User: The target is the bacterial large ribosomal subunit protein uL18.

Target sequence: MISKVEKKVERDLKRKKRVRKDIFGLPDRPRVSVYKSNKYFYAQAIDDVRGITLSAVSSISKEHGKKLGDTTEDAKVLGKMMAEKLISKGITRIVFDRNFYMYHGVIKAFADTMRENGIQF

Starting nanobody, numbered sequentially: QVQLVEYGGGSVQAGGYLRLSCVASGSIFDYLNMGWYRQAPGKERELVASIRGGGRTNYADSVKGRFTISRDNAKNTVYLQMNSLKPEDTAVYYCAAMDINSPEEDYWGQGTQVTVSS

Predicted structure:
């Protein structure tokens, strides 16, 4: 059951979407947003209608069983993990929000790996 | 194909101001996330300010409170108002665009020189 607050958030986001064009995640086509620091990389698949994270991967998460940083090889591991999580939820299409990171290195490696593992964008 | 042309660079004294503009063509401007980057001699190109199609902005810490990015969608133009300029702001300033429908592509203007003398 969706709470009263969650229903209001959904309504507000839908109204905002109708007025402005921006990268916007839907439940069946979420926004995959990335963050990169000097040592770490992480990404979230976001349903902007409800304001919730559907899946997330992080170089510091223990679920991959390794200590990962911010290298291109680490981004490939995380890209595969994100793709598998999304597919397990029946999601094969996303909108990719690289913020303002240039499309090379870690960002490109993450995105390319998701595509190689069945994610369309 | 997105084409970007910068205007408004020049030389000013420290404490002065400049306004850069960048006119975009070749795509629907509302789908363009726009940014200003700069590159000083011997340094890597760095993000200065960005503005999404919906208007959300972001700023480098070094320019917060001094620079303002804005966009005029009717004129396909993004602006950078630079106040309280410092010698450290001296750089070539580049307009950049990302079409949200083509996330693999980075589009760049030719750059415009900003020189701040002490």
């Amino acid at each position: 059951m969706i709470s009263k607050v969650e229903k209001k958030v959904e309504r507000d986001l839908k109204r905002k979407k109708r007025v402005r064009k921006d990268i916007f995640g839907l439940p069946d086509r979420p926004r995959v947003s990335v963050y990169k620091s000097n040592k770490y990389f992480y990404a979230q698949a976001i349903d902007d209608v409800r304001g919730i994270t559907l899946s997330a991967v992080s170089s510091i998460s223990k679920e991959h069983g390794k200590k990962l940083g911010d290298t291109t090889e680490d981004a490939k591991v995380l890209g595969k993990m994100m793709a598998e999580k999304l597919i397990s939820k029946g999601i094969t299409r996303i909108v990719f929000d690289r913020n303002f990171y240039m499309y090379h290195g870690v960002i490109k490696a993450f995105a390319d790996t998701m595509r190689e593992n069945g994610i369309q964008f | 194909q997105v084409q970007l042309v910068e205007y408004g660079g020049g030389s000013v004294q420290a404490g002065g101001y400049l306004r850069l503009s960048c006119v975009a063509s070749g795509s629907i401007f509302d789908y363009l996330n726009m940014g200003w980057y700069r590159q000083a001699p011997g340094k890597e190109r760095e993000l200065v300010a960005s503005i999404r199609g919906g208007g959300r902005t972001n700023y480098a810490d070094s320019v917060k409170g001094r620079f303002t990015i804005s966009r005029d969608n009717a004129k396909n133009t993004v602006y950078l108002q630079m106040n309280s300029l410092k010698p450290e702001d001296t750089a070539v300033y580049y307009c950049a665009a990302m079409d949200i429908n083509s996330p693999e592509e980075d589009y760049w203007g030719q750059g415009t020189q900003v020189t701040v003398s002490s």

Every structure and binding outcome here is a prediction from a modelled interface, not a measurement.

Is the nanobody a worse binder after M98K?

Model: Yes, it is predicted to bind far worse. M98, in the binder's CDR3, rests against target R98, and with lysine there the complex cannot be modelled reliably. Putting a positive charge beside an arginine is a plausible cause. The starting design remains the incumbent.

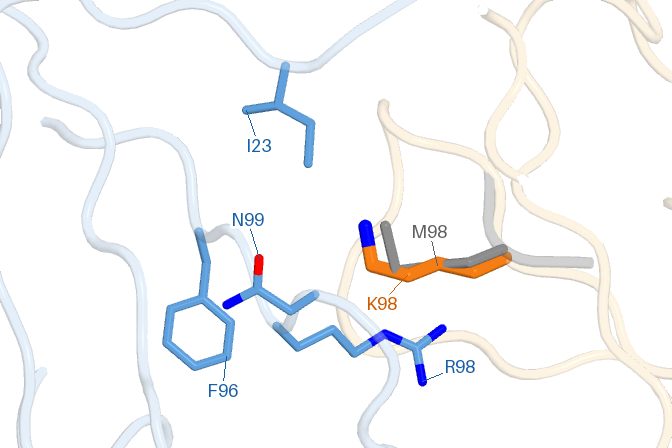
M98K near target I23, F96, R98 and N99, with the old side chain gray, the new one orange and target residues blue. Throughout, dashed lines are the polar contacts of just the one model drawn; the description keeps to bonds found in a majority of the models.

User: Claim: the M98F variant is a better binder than the incumbent. Agree or disagree?

Model: Agree, it is predicted to bind better. Phenylalanine keeps the contact with target R98 and also reaches target F100, although binder D106 loses touch with target M102. A flat ring probably suits both the arginine and the aromatic neighbour. This variant becomes the incumbent.

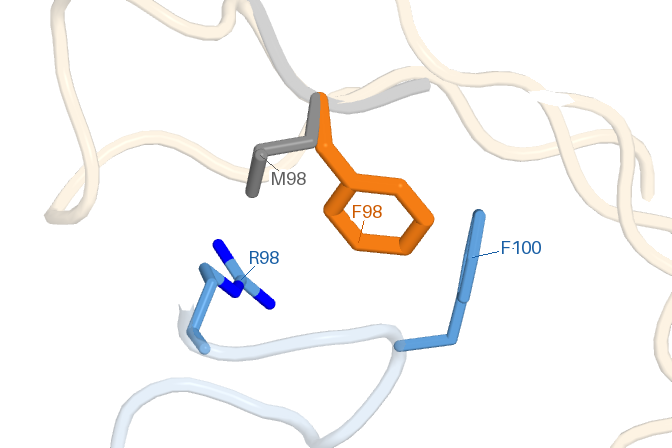
M98F with target R98 and F100, the old binder overlaid on the new pose.

User: Does binding get worse or better with I28N/G54D?

Model: Much worse, most likely, and no dependable bound arrangement emerges. Binder I28, in CDR1, has no lasting contact with the target, while G54, in CDR2, hydrogen-bonds through its backbone to target D22. An aspartate there could repel D22, but either edit might be responsible. Both are dropped.

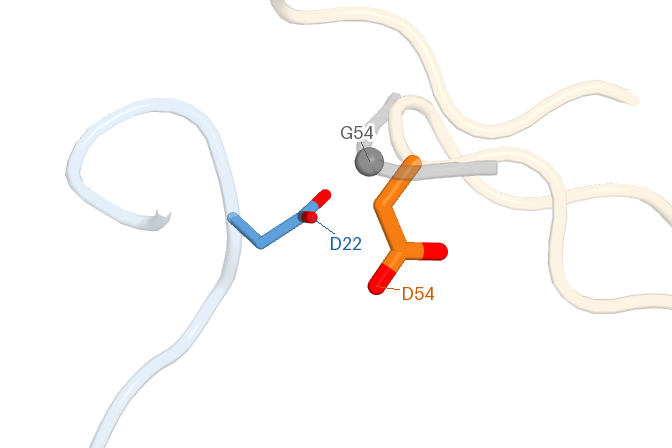
G54D beside target D22.

User: Characterise the effect of S50D/I51P on binding.

Model: Strongly unfavourable: predicted binding suffers, and the nanobody's placement becomes uncertain. In the incumbent's CDR2, S50 lies against target F100 and I51 only grazes it. Aspartate would put a charge against that nonpolar ring, and proline could distort the binder's strand. Their effects cannot be separated, and neither is kept.

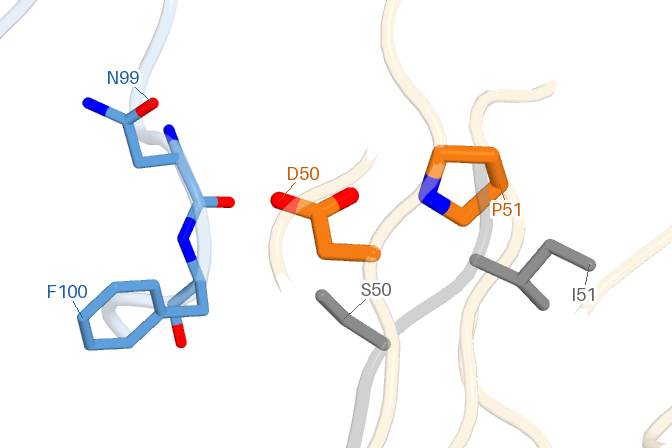
S50D/I51P near target N99 and F100.

User: Is F98L/E104D a worse binder than the incumbent?

Model: Yes, it is expected to bind worse. Leucine still touches target R98 and F100. The shorter acid at CDR3 position 104 keeps both the contact with target Y103 and the salt bridge to target R115, and binder D106 even gains contact with target M102 and Y103. These contacts do not explain the decline. Losing the ring may matter, but it is not tested alone here. The incumbent stays.

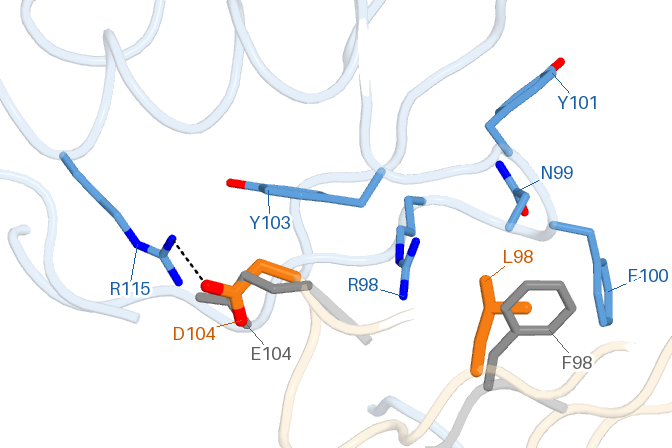
F98L/E104D with target R98, F100, Y103 and R115 among the residues drawn.

User: Claim: S50P binds better than the incumbent. Agree or disagree?

Model: Disagree; it is predicted to bind worse. Proline meets target F100 as serine does, and binder R56 gains a salt bridge to target D22. The cost may lie in the binder's strand, where proline restricts the backbone, or in crowding near F100. The edit is dropped.

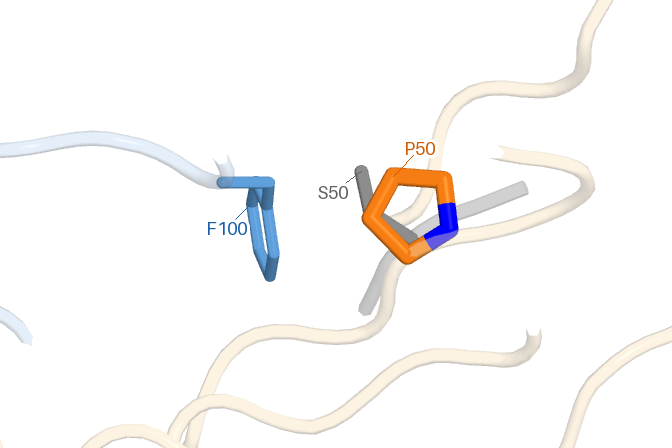
S50P beside target F100.

User: Does G35R/I100V make binding worse or better?

Model: Far worse, by prediction, with no trustworthy model of the complex. Binder G35, in CDR1, just brushes target F100, so arginine may be too bulky there. Binder I100, in CDR3, lies along target K21, D22 and I23, which the shorter valine might cover less well. Either could contribute, and the incumbent is unchanged.

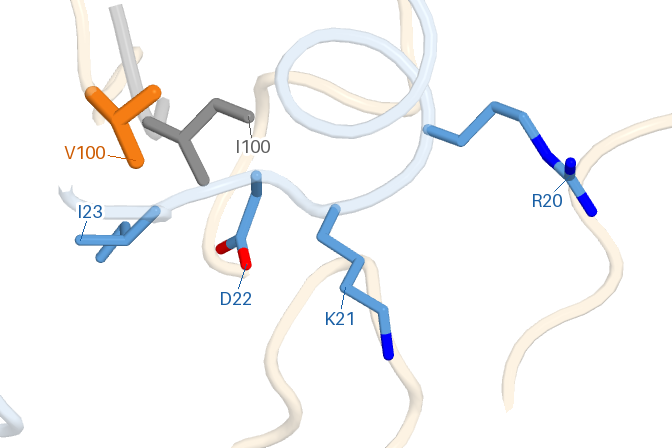
I100V near target R20, K21, D22 and I23.

User: Characterise the effect of I100N alone.

Model: Very unfavourable: computed binding falls sharply, and again no reliable pose is found. Asparagine replaces the nonpolar surface that meets target K21, D22 and I23 with a polar amide. That suggests this patch needs a hydrophobic partner despite its charged residues. Isoleucine stays.

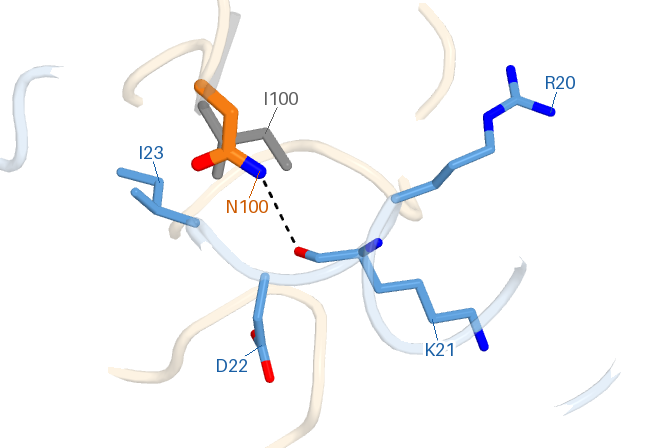
I100N near target R20, K21, D22 and I23.

User: Is the nanobody a worse binder after E104D/E105N?

Model: No, it is predicted to bind about the same. Binder D104 preserves the glutamate's contacts with target Y103 and R115. Its CDR3 neighbour E105 has a backbone hydrogen bond to target R98, whereas N105 only skims that residue. The bond appears dispensable and either acid seems to serve at 104, which casts more suspicion on F98L in the earlier pair. The incumbent is retained.

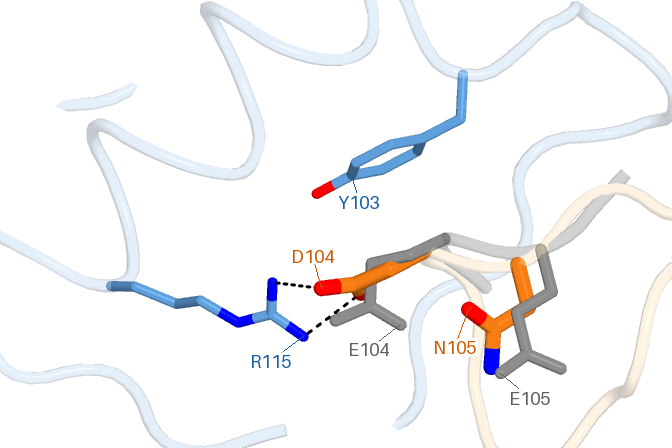
E104D/E105N with target Y103 and R115.

User: Claim: the S50G variant is a better binder than the incumbent. Agree or disagree?

Model: Agree, it is predicted to bind far better. Glycine itself hardly contacts target F100, but binder N58 now meets that ring and framework Y37 gains contact with target M102. Binder E105 gives up its backbone bond to target R98. Removing the side chain probably lets F100 settle more closely into the nanobody, consistent with the poorer results for proline and the aspartate-containing pair. S50G joins M98F in the incumbent.

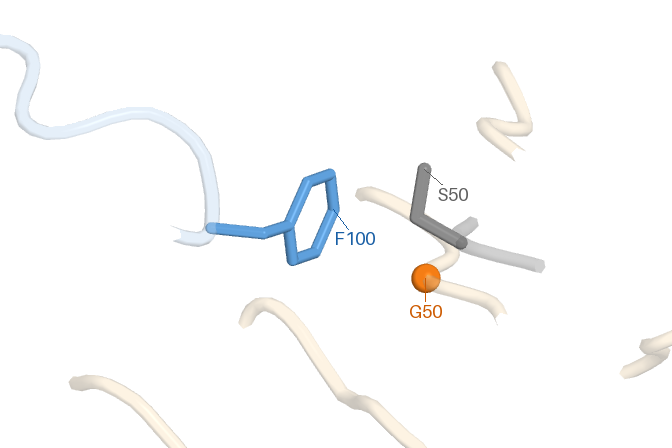
S50G beside target F100.

User: Does binding get worse or better with D30P?

Model: Most likely neither. Binder D30, in CDR1, lies against target K21 and forms a salt bridge with it, while proline makes only glancing contact. The charge pair apparently adds little, perhaps because water competes for it. The edit is not carried forward.

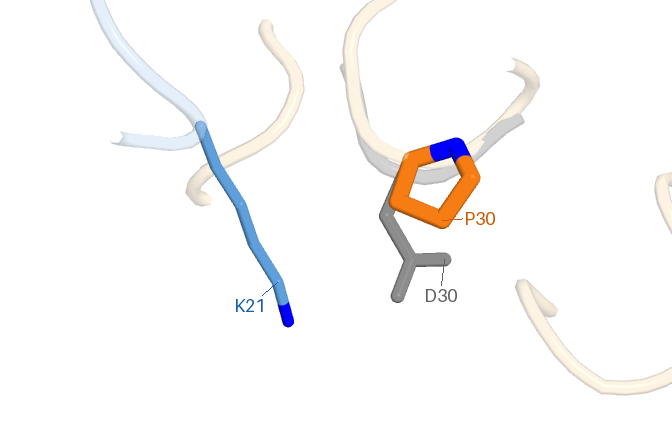
D30P beside target K21.

User: Characterise the effect of G54P on binding.

Model: Neutral: predicted binding is essentially unaltered. Glycine's backbone bond to target D22 gives way to proline resting against target K21 and D22. Binder R56 gains a salt bridge to D22 and binder D106 a hydrogen bond to the backbone of target Y103, while binder Y37 loses contact with target M102. The gains and losses seem to cancel, and glycine stays.

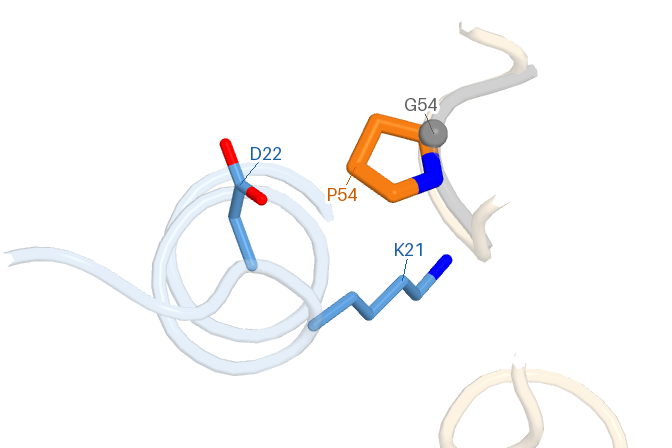
G54P with target K21 and D22.

User: Is Y31W a worse binder than the incumbent?

Model: No, modelled binding is about the same. Binder Y31, in CDR1, leans on target R20 and K21, but tryptophan finds no stable contact, and binder I100 loses touch with target D22. The tyrosine's contacts therefore seem to contribute little. The incumbent holds.

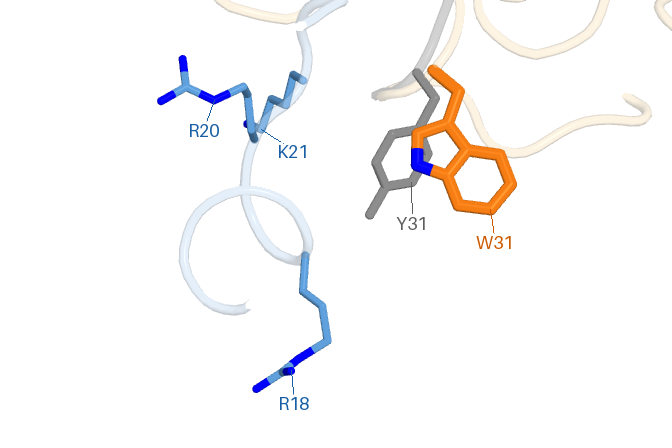
Y31W near target R18, R20 and K21.

User: Claim: F98G binds better than the incumbent. Agree or disagree?

Model: Disagree; it is predicted to bind far worse. The ring against target R98 and F100 is gone, and glycine merely brushes target R98 and M102. Binder N33 and Y37 gain hydrogen bonds to the backbone of target N99 and M102 respectively, and binder L47 reaches target Y101. However, binder N33 leaves target F100, binder R45 leaves target M102, and binder G54 loses its bond to target D22. The rearrangement apparently cannot make up for the missing ring, so the edit is dropped.

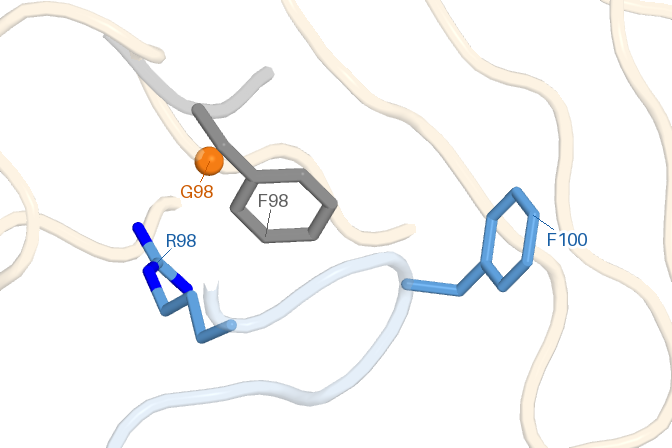
F98G with target R98 and F100.

User: Does binding get worse or better with Y31W/F98Y?

Model: Better, most likely. Binder W31 only grazes target R20, where tyrosine meets both R20 and K21. Binder Y98 stays against target R98 and trades contact with target F100 for a hydrogen bond to the backbone of target N99. Binder P103 also settles against target R98 and binder D106 bonds to the backbone of target Y103, while binder N33 leaves F100. Since Y31W alone is neutral on the same incumbent, the gain probably comes from F98Y, which keeps the ring and adds a hydroxyl. Both edits enter the incumbent.

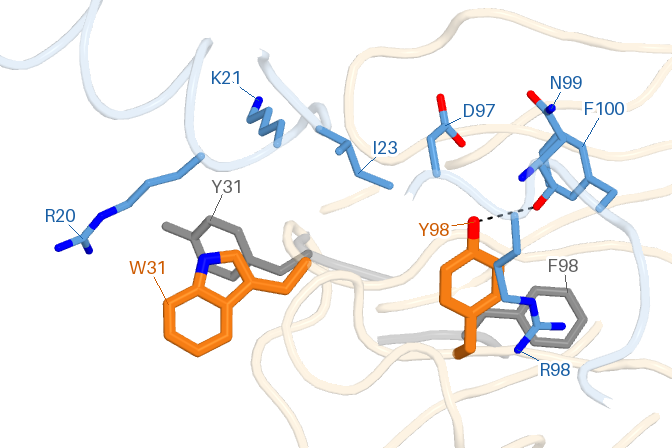
Y31W/F98Y with target R20, K21, R98, N99 and F100 among the residues drawn.

User: Characterise the effect of N58G on binding.

Model: Unfavourable: predicted binding suffers. Binder N58, in CDR2, sits against target F100, which glycine scarcely reaches. Binder R52 gains a salt bridge to target D22 but loses its hydrogen bond to target N99, and binder R56 comes close to the like-charged target R31. Binder G54 loses its bond to target D22, and binder P103 its packing against target R98. The asparagine seems to help hold F100 in place, and it stays.

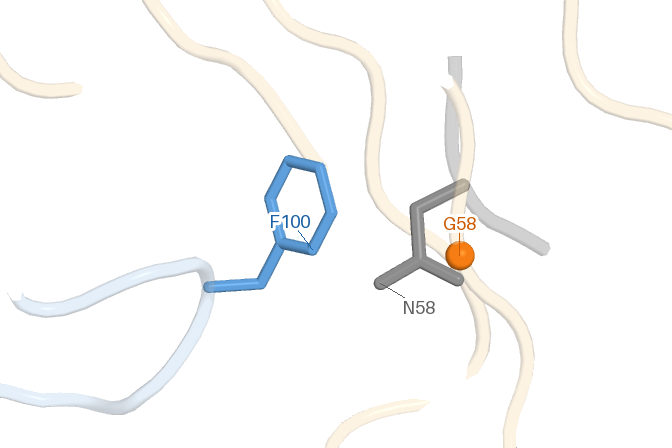
N58G beside target F100.

User: Which design is best overall, and what does this target want from a binder?

Model: The best carries Y31W/S50G/M98Y relative to the start. It is predicted to bind far better than the starting nanobody, with a confidently modelled interface.

Final sequence: QVQLVEYGGGSVQAGGYLRLSCVASGSIFDWLNMGWYRQAPGKERELVAGIRGGGRTNYADSVKGRFTISRDNAKNTVYLQMNSLKPEDTAVYYCAAYDINSPEEDYWGQGTQVTVSS

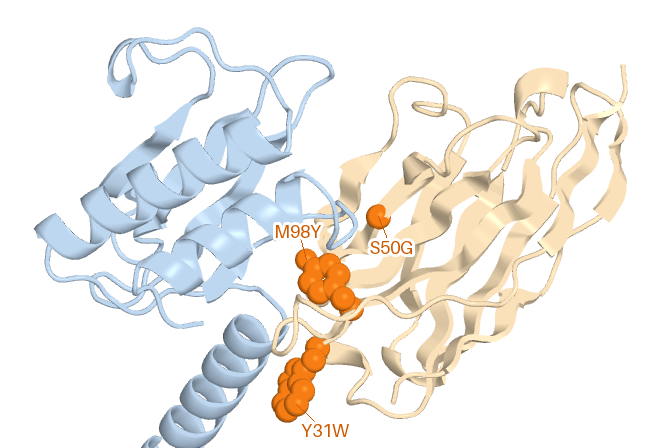
The whole final complex, with the target pale blue, the binder pale orange and the side chains that differ from the start as orange spheres.

The predictions favor a binder built around the target's stretch from D97 to Y103. Target F100 is met by binder L47, R52 and N58, and its backbone bonds to binder Y37. It appears to need room, with glycine at binder position 50 and a side chain retained at 58. Target M102 rests against framework Y37, R45 and W108.

At binder position 98, the predictions favor an aromatic ring against target R98, preferably tyrosine, which also bonds to the backbone of target N99. At binder position 100 they favor keeping the hydrophobic isoleucine against target D22 and I23. Salt bridges join binder R52 to target D97, binder D106 to target R98 and binder E104 to target R115, though no variant tests removing these charges. Binder positions 30, 31 and 105 look tolerant, and 54 accepts proline.

The predictions argue against lysine or glycine at binder position 98, asparagine at 100, proline at 50 and glycine at 58. Acids beside target D22 or F100 and bulk at binder position 35 also look risky, although that evidence comes only from paired edits.